Designing a minibinder for an adenosylcobinamide kinase

The target is the bifunctional adenosylcobinamide kinase/adenosylcobinamide-phosphate guanylyltransferase from Evansella clarkii.

Target sequence: MQLVTGGACSGKRKLVKHEYGRCSWITAYEGKELKDWRQKWKEGTVLVLEGWEKWIACELEKNADDFAVRQLFTRVIKDICEEEKSRDSTAVIIMNEMGRGIVPVSPSERRLRDLAGWILQDTAEKAEKVTYVWSGLAKQIK

Starting binder: QSYEELASLYGEFLKQNPGREDEIREIIEKLSEAQLLIFVRKQFKNQMSEKQIIDFAEYLYEYANQ

Modelled complex:
């Protein structure tokens, strides 16, 4: 699987749009849910999943167990990698890098920052390629 | 939550414009934050409070620049 990461407003979406052909885009930013990703992955397209911090935030509101939420997302990412192999296709995960700066005042924002950071590390470990994006520039770091 | 409402609002706006979703996404992606505010105000006049308009424009700006 391919991971594209970097800070907010770094140009991650634009990079993926230009690098890949026909895509099945699943984005939390348009209110789309993660759960039906297999059904939304059209034959012969690249799967693109973005807005993970929004899906993670939603799960944190439902579950006080941070490690259970981490395992849920790690399991989804594992399943995506398996389906990618099964289809002989490409999956692209776009994740924001969070937590570079002032520590959030709100406990819930701290939970999100920390958990999103752990899930980003888990995702990078499973990725074949990791691209870091900043200021519209990109570098392959794995 | 404010995020869930804003995400649903954006999704619904795209659905109200079938066949033009990619065109609308491209327009939004090219606009500055100030231009997005004008765009949202024009599209949703008399449907939203000024605070709702500001919140939605900020949301679209953040989305467009991921």
């Amino acid at each position: 699987m391919q991971l594209v990461t970097g800070g907010a407003c770094s140009g991650k979406r634009k990079l993926v749009k230009h690098e890949y052909g026909r895509c099945s885009w699943i984005t939390a930013y348009e209110g789309k849910e993660l759960k039906d990703w297999r059904q939304k992955w059209k034959e012969g397209t690249v799967l693109v999943l973005e807005g993970w911090e929004k899906w993670i935030a939603c799960e944190l509101e439902k579950n006080a167990d941070d490690f259970a939420v981490r395992q849920l997302f790690t399991r989804v990412i594992k399943d995506i990698c398996e389906e990618e192999k099964s289809r002989d296709s490409t999956a692209v995960i776009i994740m924001n890098e969070m937590g570079r700066g002032i520590v959030p005042v709100s406990p819930s924002e701290r939970r999100l920052r920390d958990l999103a950071g752990w899930i980003l590390q888990d995702t990078a470990e499973k990725a074949e390629k990791v691209t870091y994006v900043w200021s519209g520039l990109a570098k392959q770091i794995k | 939550q404010s995020y869930e409402e804003l995400a649903s609002l954006y999704g619904e706006f795209l659905k109200q414009n079938p066949g033009r979703e990619d065109e609308i996404r491209e327009i939004i992606e090219k606009l500055s934050e100030a231009q997005l505010l004008i765009f949202v105000r024009k599209q949703f006049k008399n449907q939203m409070s000024e605070k709702q308009i500001i919140d939605f424009a900020e949301y679209l700006y953040e989305y467009a620049n991921q």

Every structure and outcome here is a computer prediction, untested by experiment.

1. Q: What does Glu26Asp/Asn46Asp/Asp55Glu/Tyr59Phe do to the starting binder? A: The prediction is about level, so the starting design stays. Binder Tyr59 lies against target Tyr29 and hydrogen bonds to its backbone, whereas phenylalanine lacks the hydroxyl and only grazes that residue. The other mutations make little or no contact. The hydrogen bond seems dispensable, at least in this combination.

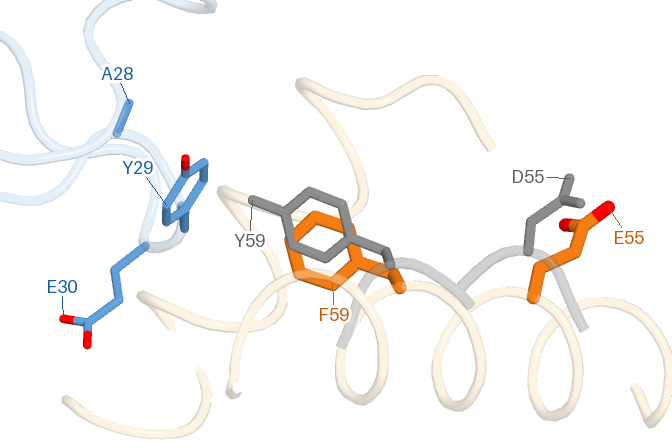
Tyr59Phe and Asp55Glu, with old side chains in gray, new ones in orange, and target Ala28, Tyr29 and Glu30 in blue. These views use one predicted model apiece and draw its polar contacts as dashes; the description keeps to bonds found in a majority of the models.

2. Q: How does Gln1Ile/Glu29Lys/Glu62Asp fare? A: This candidate comes out far behind in the prediction, with no reliable placement on the target. Of the replaced residues, only Glu29 has steady contacts, forming salt bridges with target Arg13 and Lys17. Putting a positive lysine beside those positive partners is the likeliest problem.

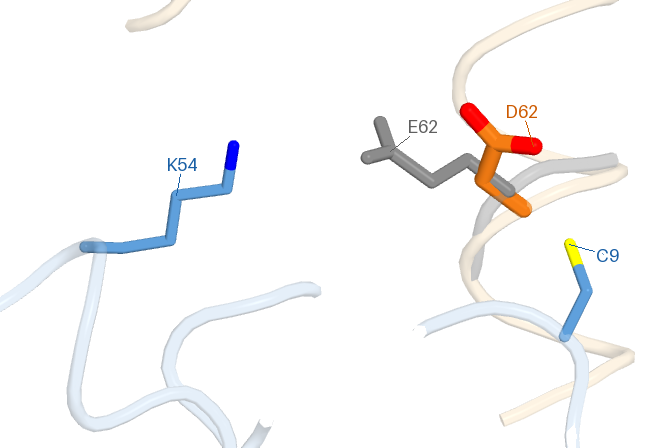
Glu62Asp overlaid on the earlier pose, with target Cys9 and Lys54.

3. Q: What about Tyr59Gln alone? A: It is predicted to weaken binding greatly. The binder's position becomes uncertain once the ring resting on target Tyr29 is gone. Glutamine can still hydrogen bond, so together with the earlier phenylalanine, this suggests that the aromatic ring matters most.

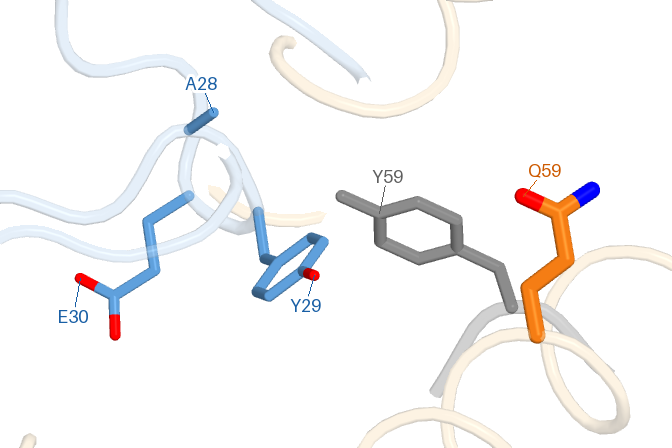
Tyr59Gln on the earlier pose, with target Ala28, Tyr29 and Glu30.

4. Q: What follows from Tyr10Phe/Glu62Tyr/Tyr63Trp? A: The predicted effect is positive, and this becomes the best design so far. Binder Phe10 keeps the contact with target Glu30. Binder Trp63 gives up hydrogen bonds to target Arg13 and Glu30 but still lies against Arg13 and Tyr29. Where binder Glu62 had no steady partner, tyrosine brushes target Ala8, Cys9, Tyr29, Glu53 and Asn96. Added aromatic surface may explain the gain, though the mutations are not separated here.

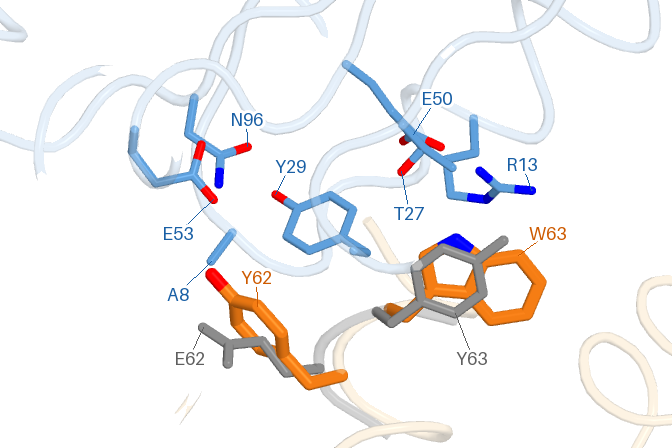
Tyr63Trp and Glu62Tyr, with target residues including Ala8, Arg13, Tyr29 and Asn96.

5. Q: How does Leu14Arg/Glu29Gln/Ala64Met/Gln66Glu compare with that design? A: It falls far behind in the prediction and has no dependable pose. Neutral glutamine cannot keep binder Glu29's salt bridges. The mutations also alter binder Leu14, which rests on target Glu30, and binder Gln66, which hydrogen bonds to target Gly11, Lys12 and Asn96. Any of the four could contribute.

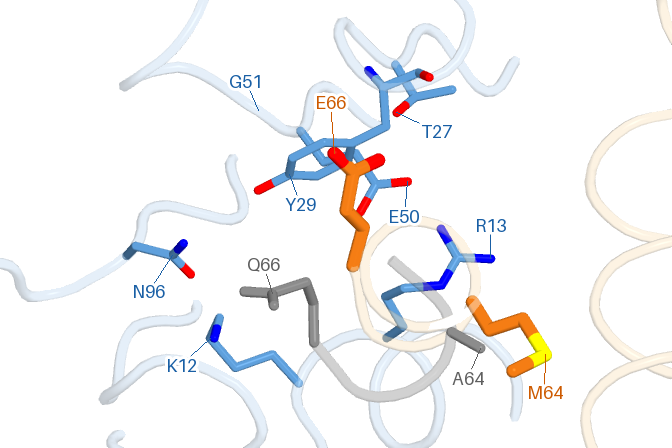
Gln66Glu and Ala64Met on the earlier pose, with target residues including Lys12, Arg13 and Asn96.

6. Q: What is the effect of Glu4Asp/Leu14His/Tyr59Ala? A: The predicted effect is strongly negative, and no clear binding arrangement emerges. Alanine removes the ring that meets target Tyr29, a plausible cause given candidate 3. Binder Asp4 retains the negative charge that sat near target Glu61, and the part played by binder His14 is unknown.

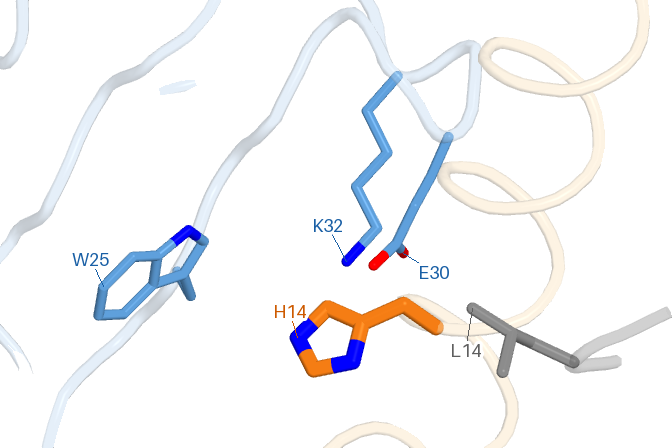
Leu14His on the earlier pose, with target Trp25, Glu30 and Lys32.

7. Q: Where does Leu14Asp/Glu29Trp/Asn65Lys/Gln66Val land? A: Far behind in the prediction, with its docking unresolved. In the previous arrangement, aspartate would face negative target Glu30, tryptophan could not form salt bridges with target Arg13 and Lys17, and valine's side chain could not hydrogen bond to target Asn96. These costs may add up.

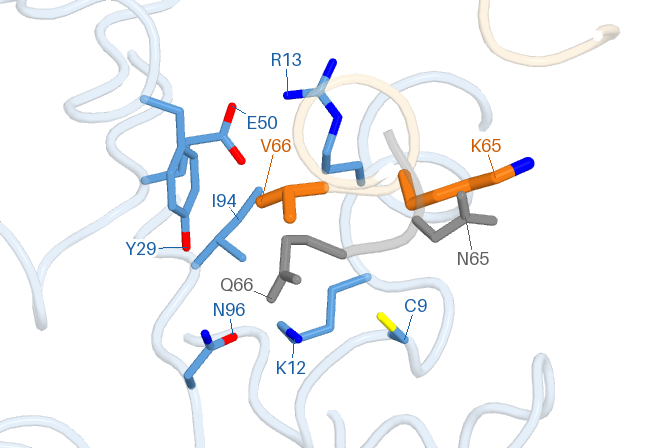
Gln66Val and Asn65Lys on the earlier pose, with target residues including Cys9, Lys12 and Asn96.

8. Q: What happens with Tyr3Glu/Ala7His/Gln66Tyr? A: Predicted binding weakens sharply, and the new contacts cannot be trusted. Binder Tyr3 had rested against target Tyr29 and Lys54, while binder Ala7 skimmed the target loop from Ala28 to Gly31. Losing that ring, or crowding the interface with histidine or the terminal tyrosine, could be responsible.

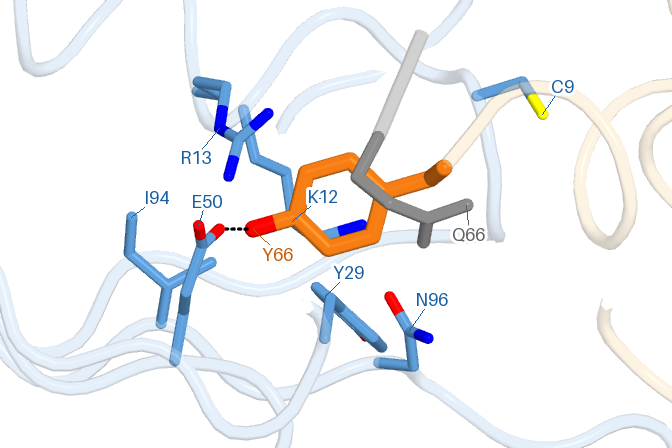
Gln66Tyr, with target residues including Lys12, Arg13, Tyr29 and Asn96.

9. Q: What does Ala64Leu do by itself? A: It has a large negative predicted effect, leaving the binder without a convincing pose. The alanine makes only glancing contact with target Arg13, so lost contacts do not explain this. There may simply be no room for leucine.

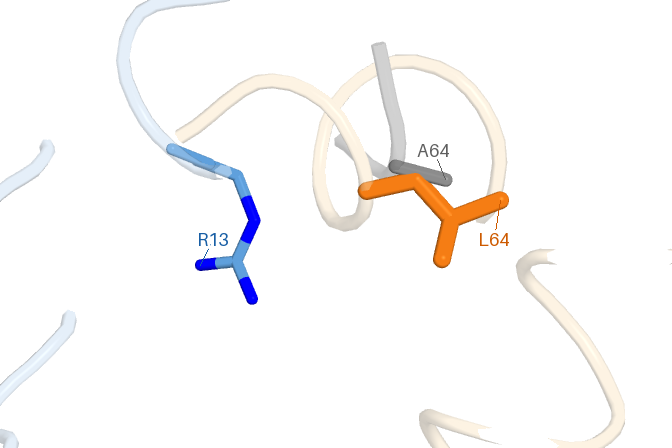
Ala64Leu on the earlier pose, with target Arg13.

10. Q: And Phe10Lys/Glu29Asp/Tyr62Phe? A: This candidate is predicted to weaken binding greatly, and its placement is uncertain. It removes the ring lying on target Glu30, shortens the acid that reaches target Arg13 and Lys17, and takes the hydroxyl from binder Tyr62. Their contributions cannot be untangled.

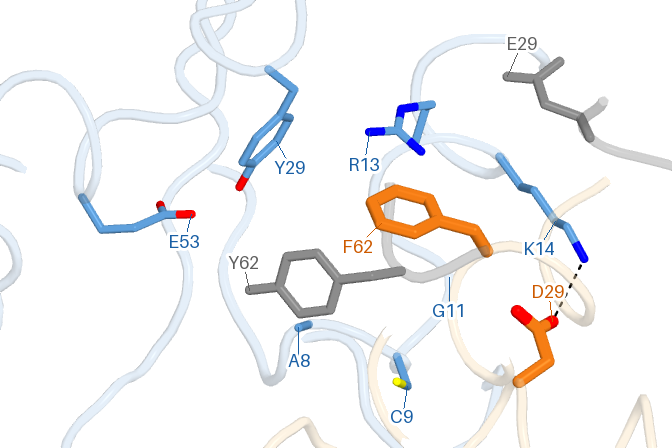
Tyr62Phe and Glu29Asp, with target residues including Ala8, Cys9, Arg13 and Tyr29.

11. Q: What does Ala7Ser do by itself? A: It comes out ahead in the prediction and joins the best design so far. Like alanine, serine lightly touches the target loop from Ala28 to Gly31. A small polar group may suit that loop, but the contacts show no clear reason for the gain.

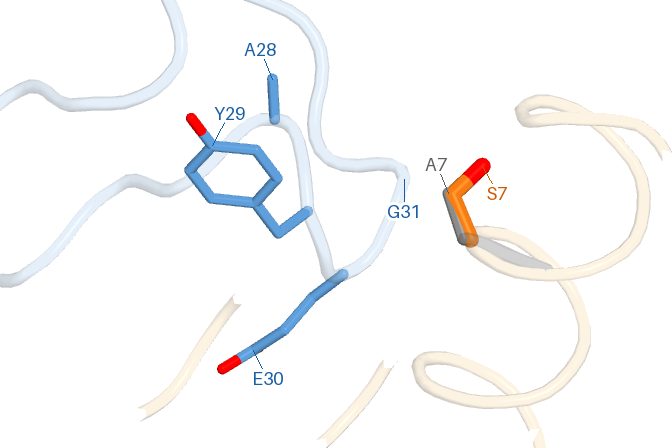
Ala7Ser, with target Ala28, Tyr29, Glu30 and Gly31.

12. Q: How does Tyr59Ile fare? A: The prediction puts it far behind, with no settled pose. Isoleucine is hydrophobic, but offers target Tyr29 neither a flat ring nor a side-chain hydrogen bond. Since only phenylalanine has been tolerated as a replacement, shape appears to matter beyond hydrophobicity.

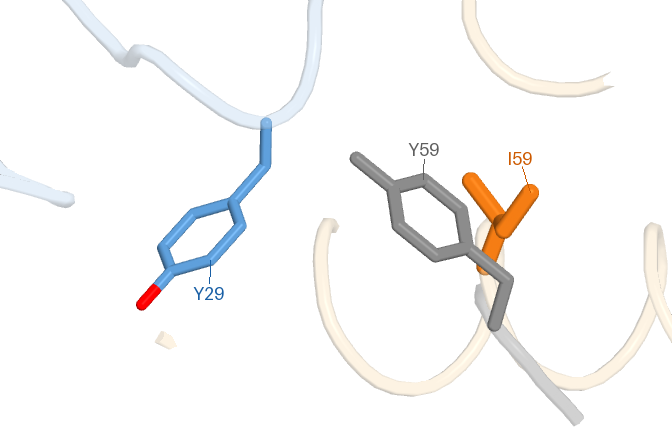
Tyr59Ile on the earlier pose, with target Tyr29.

13. Q: What comes of Phe10Leu/Gly11Ala/Arg25Phe/Tyr62Phe? A: The predicted effect is strongly negative, and the complex is poorly defined. Binder Phe10, Gly11 and Arg25 all met target Glu30, the arginine through a salt bridge, so disturbing this cluster may be costly. Binder Tyr62, by now nestled against target Ala8, Cys9 and Tyr29, also loses its hydroxyl.

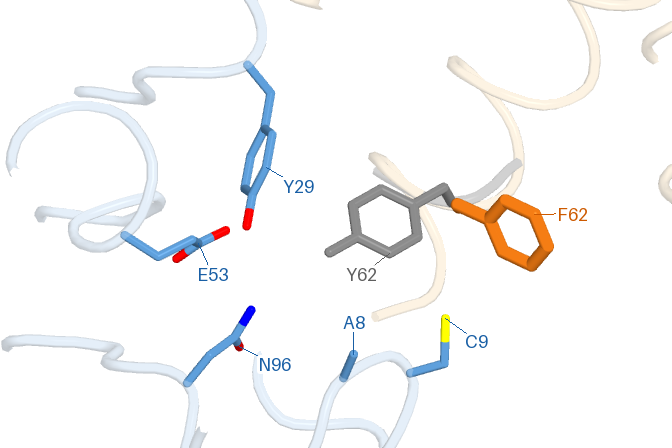
Tyr62Phe on the earlier pose, with target residues including Ala8, Cys9 and Tyr29.

14. Q: What about the reversal Trp63Tyr? A: It comes out behind in the prediction, so tryptophan stays. Both rings lie against target Arg13 and Tyr29, and tyrosine even adds hydrogen bonds to Arg13. Tryptophan's broader surface may be worth more than those bonds in this setting.

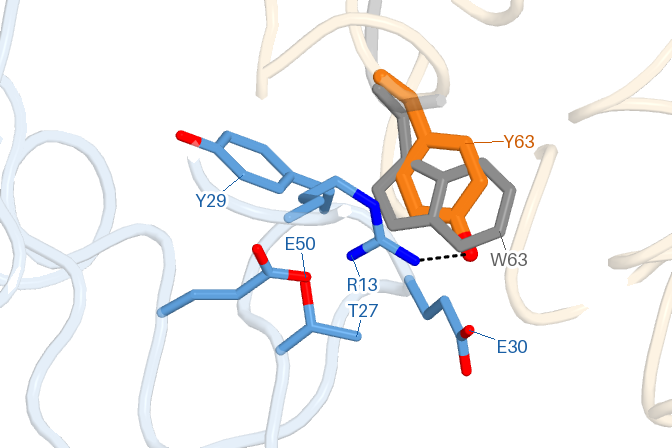
Trp63Tyr, with target residues including Arg13, Tyr29 and Glu30.

15. Q: What happens with Tyr3Phe/Leu9Ile/Trp63Tyr/Gln66Asn? A: The set is predicted to strengthen binding, and all four mutations carry forward. Binder Asn66 keeps hydrogen bonds to target Gly11, Lys12 and Asn96, adding one to Tyr29 and a backbone pairing with Arg13. Neighboring binder Asn65 gains backbone bonds to target Ser10 and Gly11. Binder Phe3 loses its hydrogen bond to target Ala28 but sits against Ala28, Tyr29 and Lys54, while binder Ile9 has no steady contact. Since Trp63Tyr alone is unfavorable, the other mutations seem to compensate, perhaps because the shorter asparagine fits the binder's tail to the target loop.

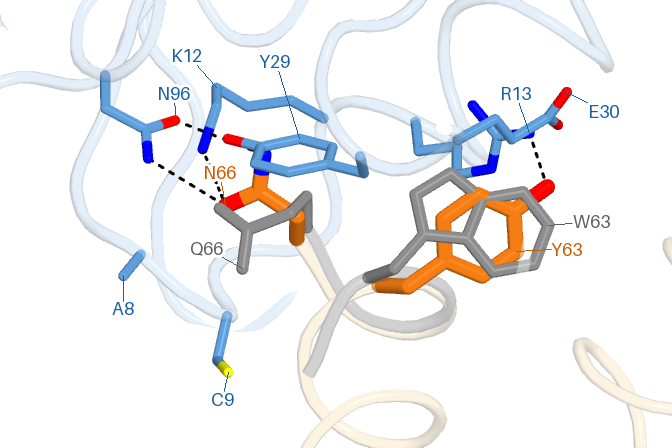
Gln66Asn and Trp63Tyr, with target residues including Lys12, Arg13, Tyr29 and Asn96.

16. Q: How does Phe3Trp/Glu29Asp/Tyr62Ala/Asn65Gln compare? A: Its predicted effect is negative, and it is set aside. Binder Tyr62 had covered target Ala8, Cys9 and Tyr29 and hydrogen bonded to Asn96, whereas alanine only grazes Cys9. That may be the main loss, although binder Trp3 also drops the contact with target Tyr29. Binder Asp29 keeps the salt bridges, and binder Gln65 keeps the backbone bonds.

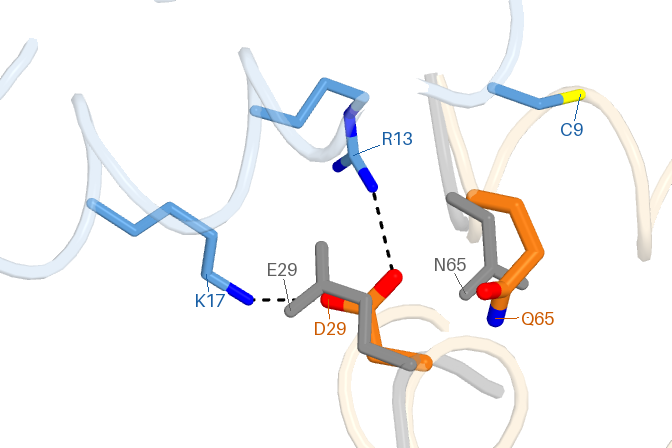
Asn65Gln and Glu29Asp, with target Cys9, Arg13 and Lys17.

Candidate 15 is the best overall, far ahead of the start in the prediction and with a confidently modelled interface. It carries Tyr3Phe/Ala7Ser/Leu9Ile/Tyr10Phe/Glu62Tyr/Gln66Asn, with position 63 back at tyrosine.

Final binder: QSFEELSSIFGEFLKQNPGREDEIREIIEKLSEAQLLIFVRKQFKNQMSEKQIIDFAEYLYYYANN

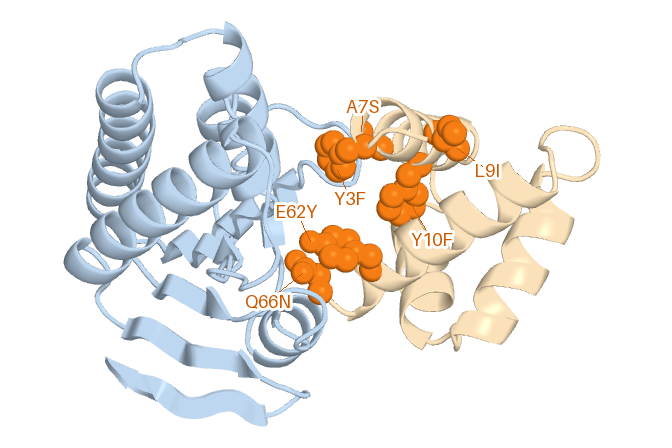
The final complex, with the target in pale blue, the binder in pale orange and side chains that differ from the start as orange spheres.

For this target, the predictions favor aromatic rings at binder positions 3, 59, 62 and 63, gathered around target Tyr29. Position 59 accepts tyrosine or apparently phenylalanine, and 62 does best with tyrosine. At 63, tryptophan wins the direct comparison, although the best design has tyrosine. Asparagines at 65 and 66 accompany a run of backbone hydrogen bonds to target Ser10 through Arg13.

The favored designs also keep an acid at binder position 29, facing target Arg13 and Lys17, and hold binder Phe10, Leu14 and Arg25 around target Glu30, though these positions are only changed in combinations. Small side chains suit binder positions 7 and 64, serine and alanine respectively. The clearest things to avoid are losing the ring at 59 and adding bulk at 64, and removing the negative charge at 29 looks risky too.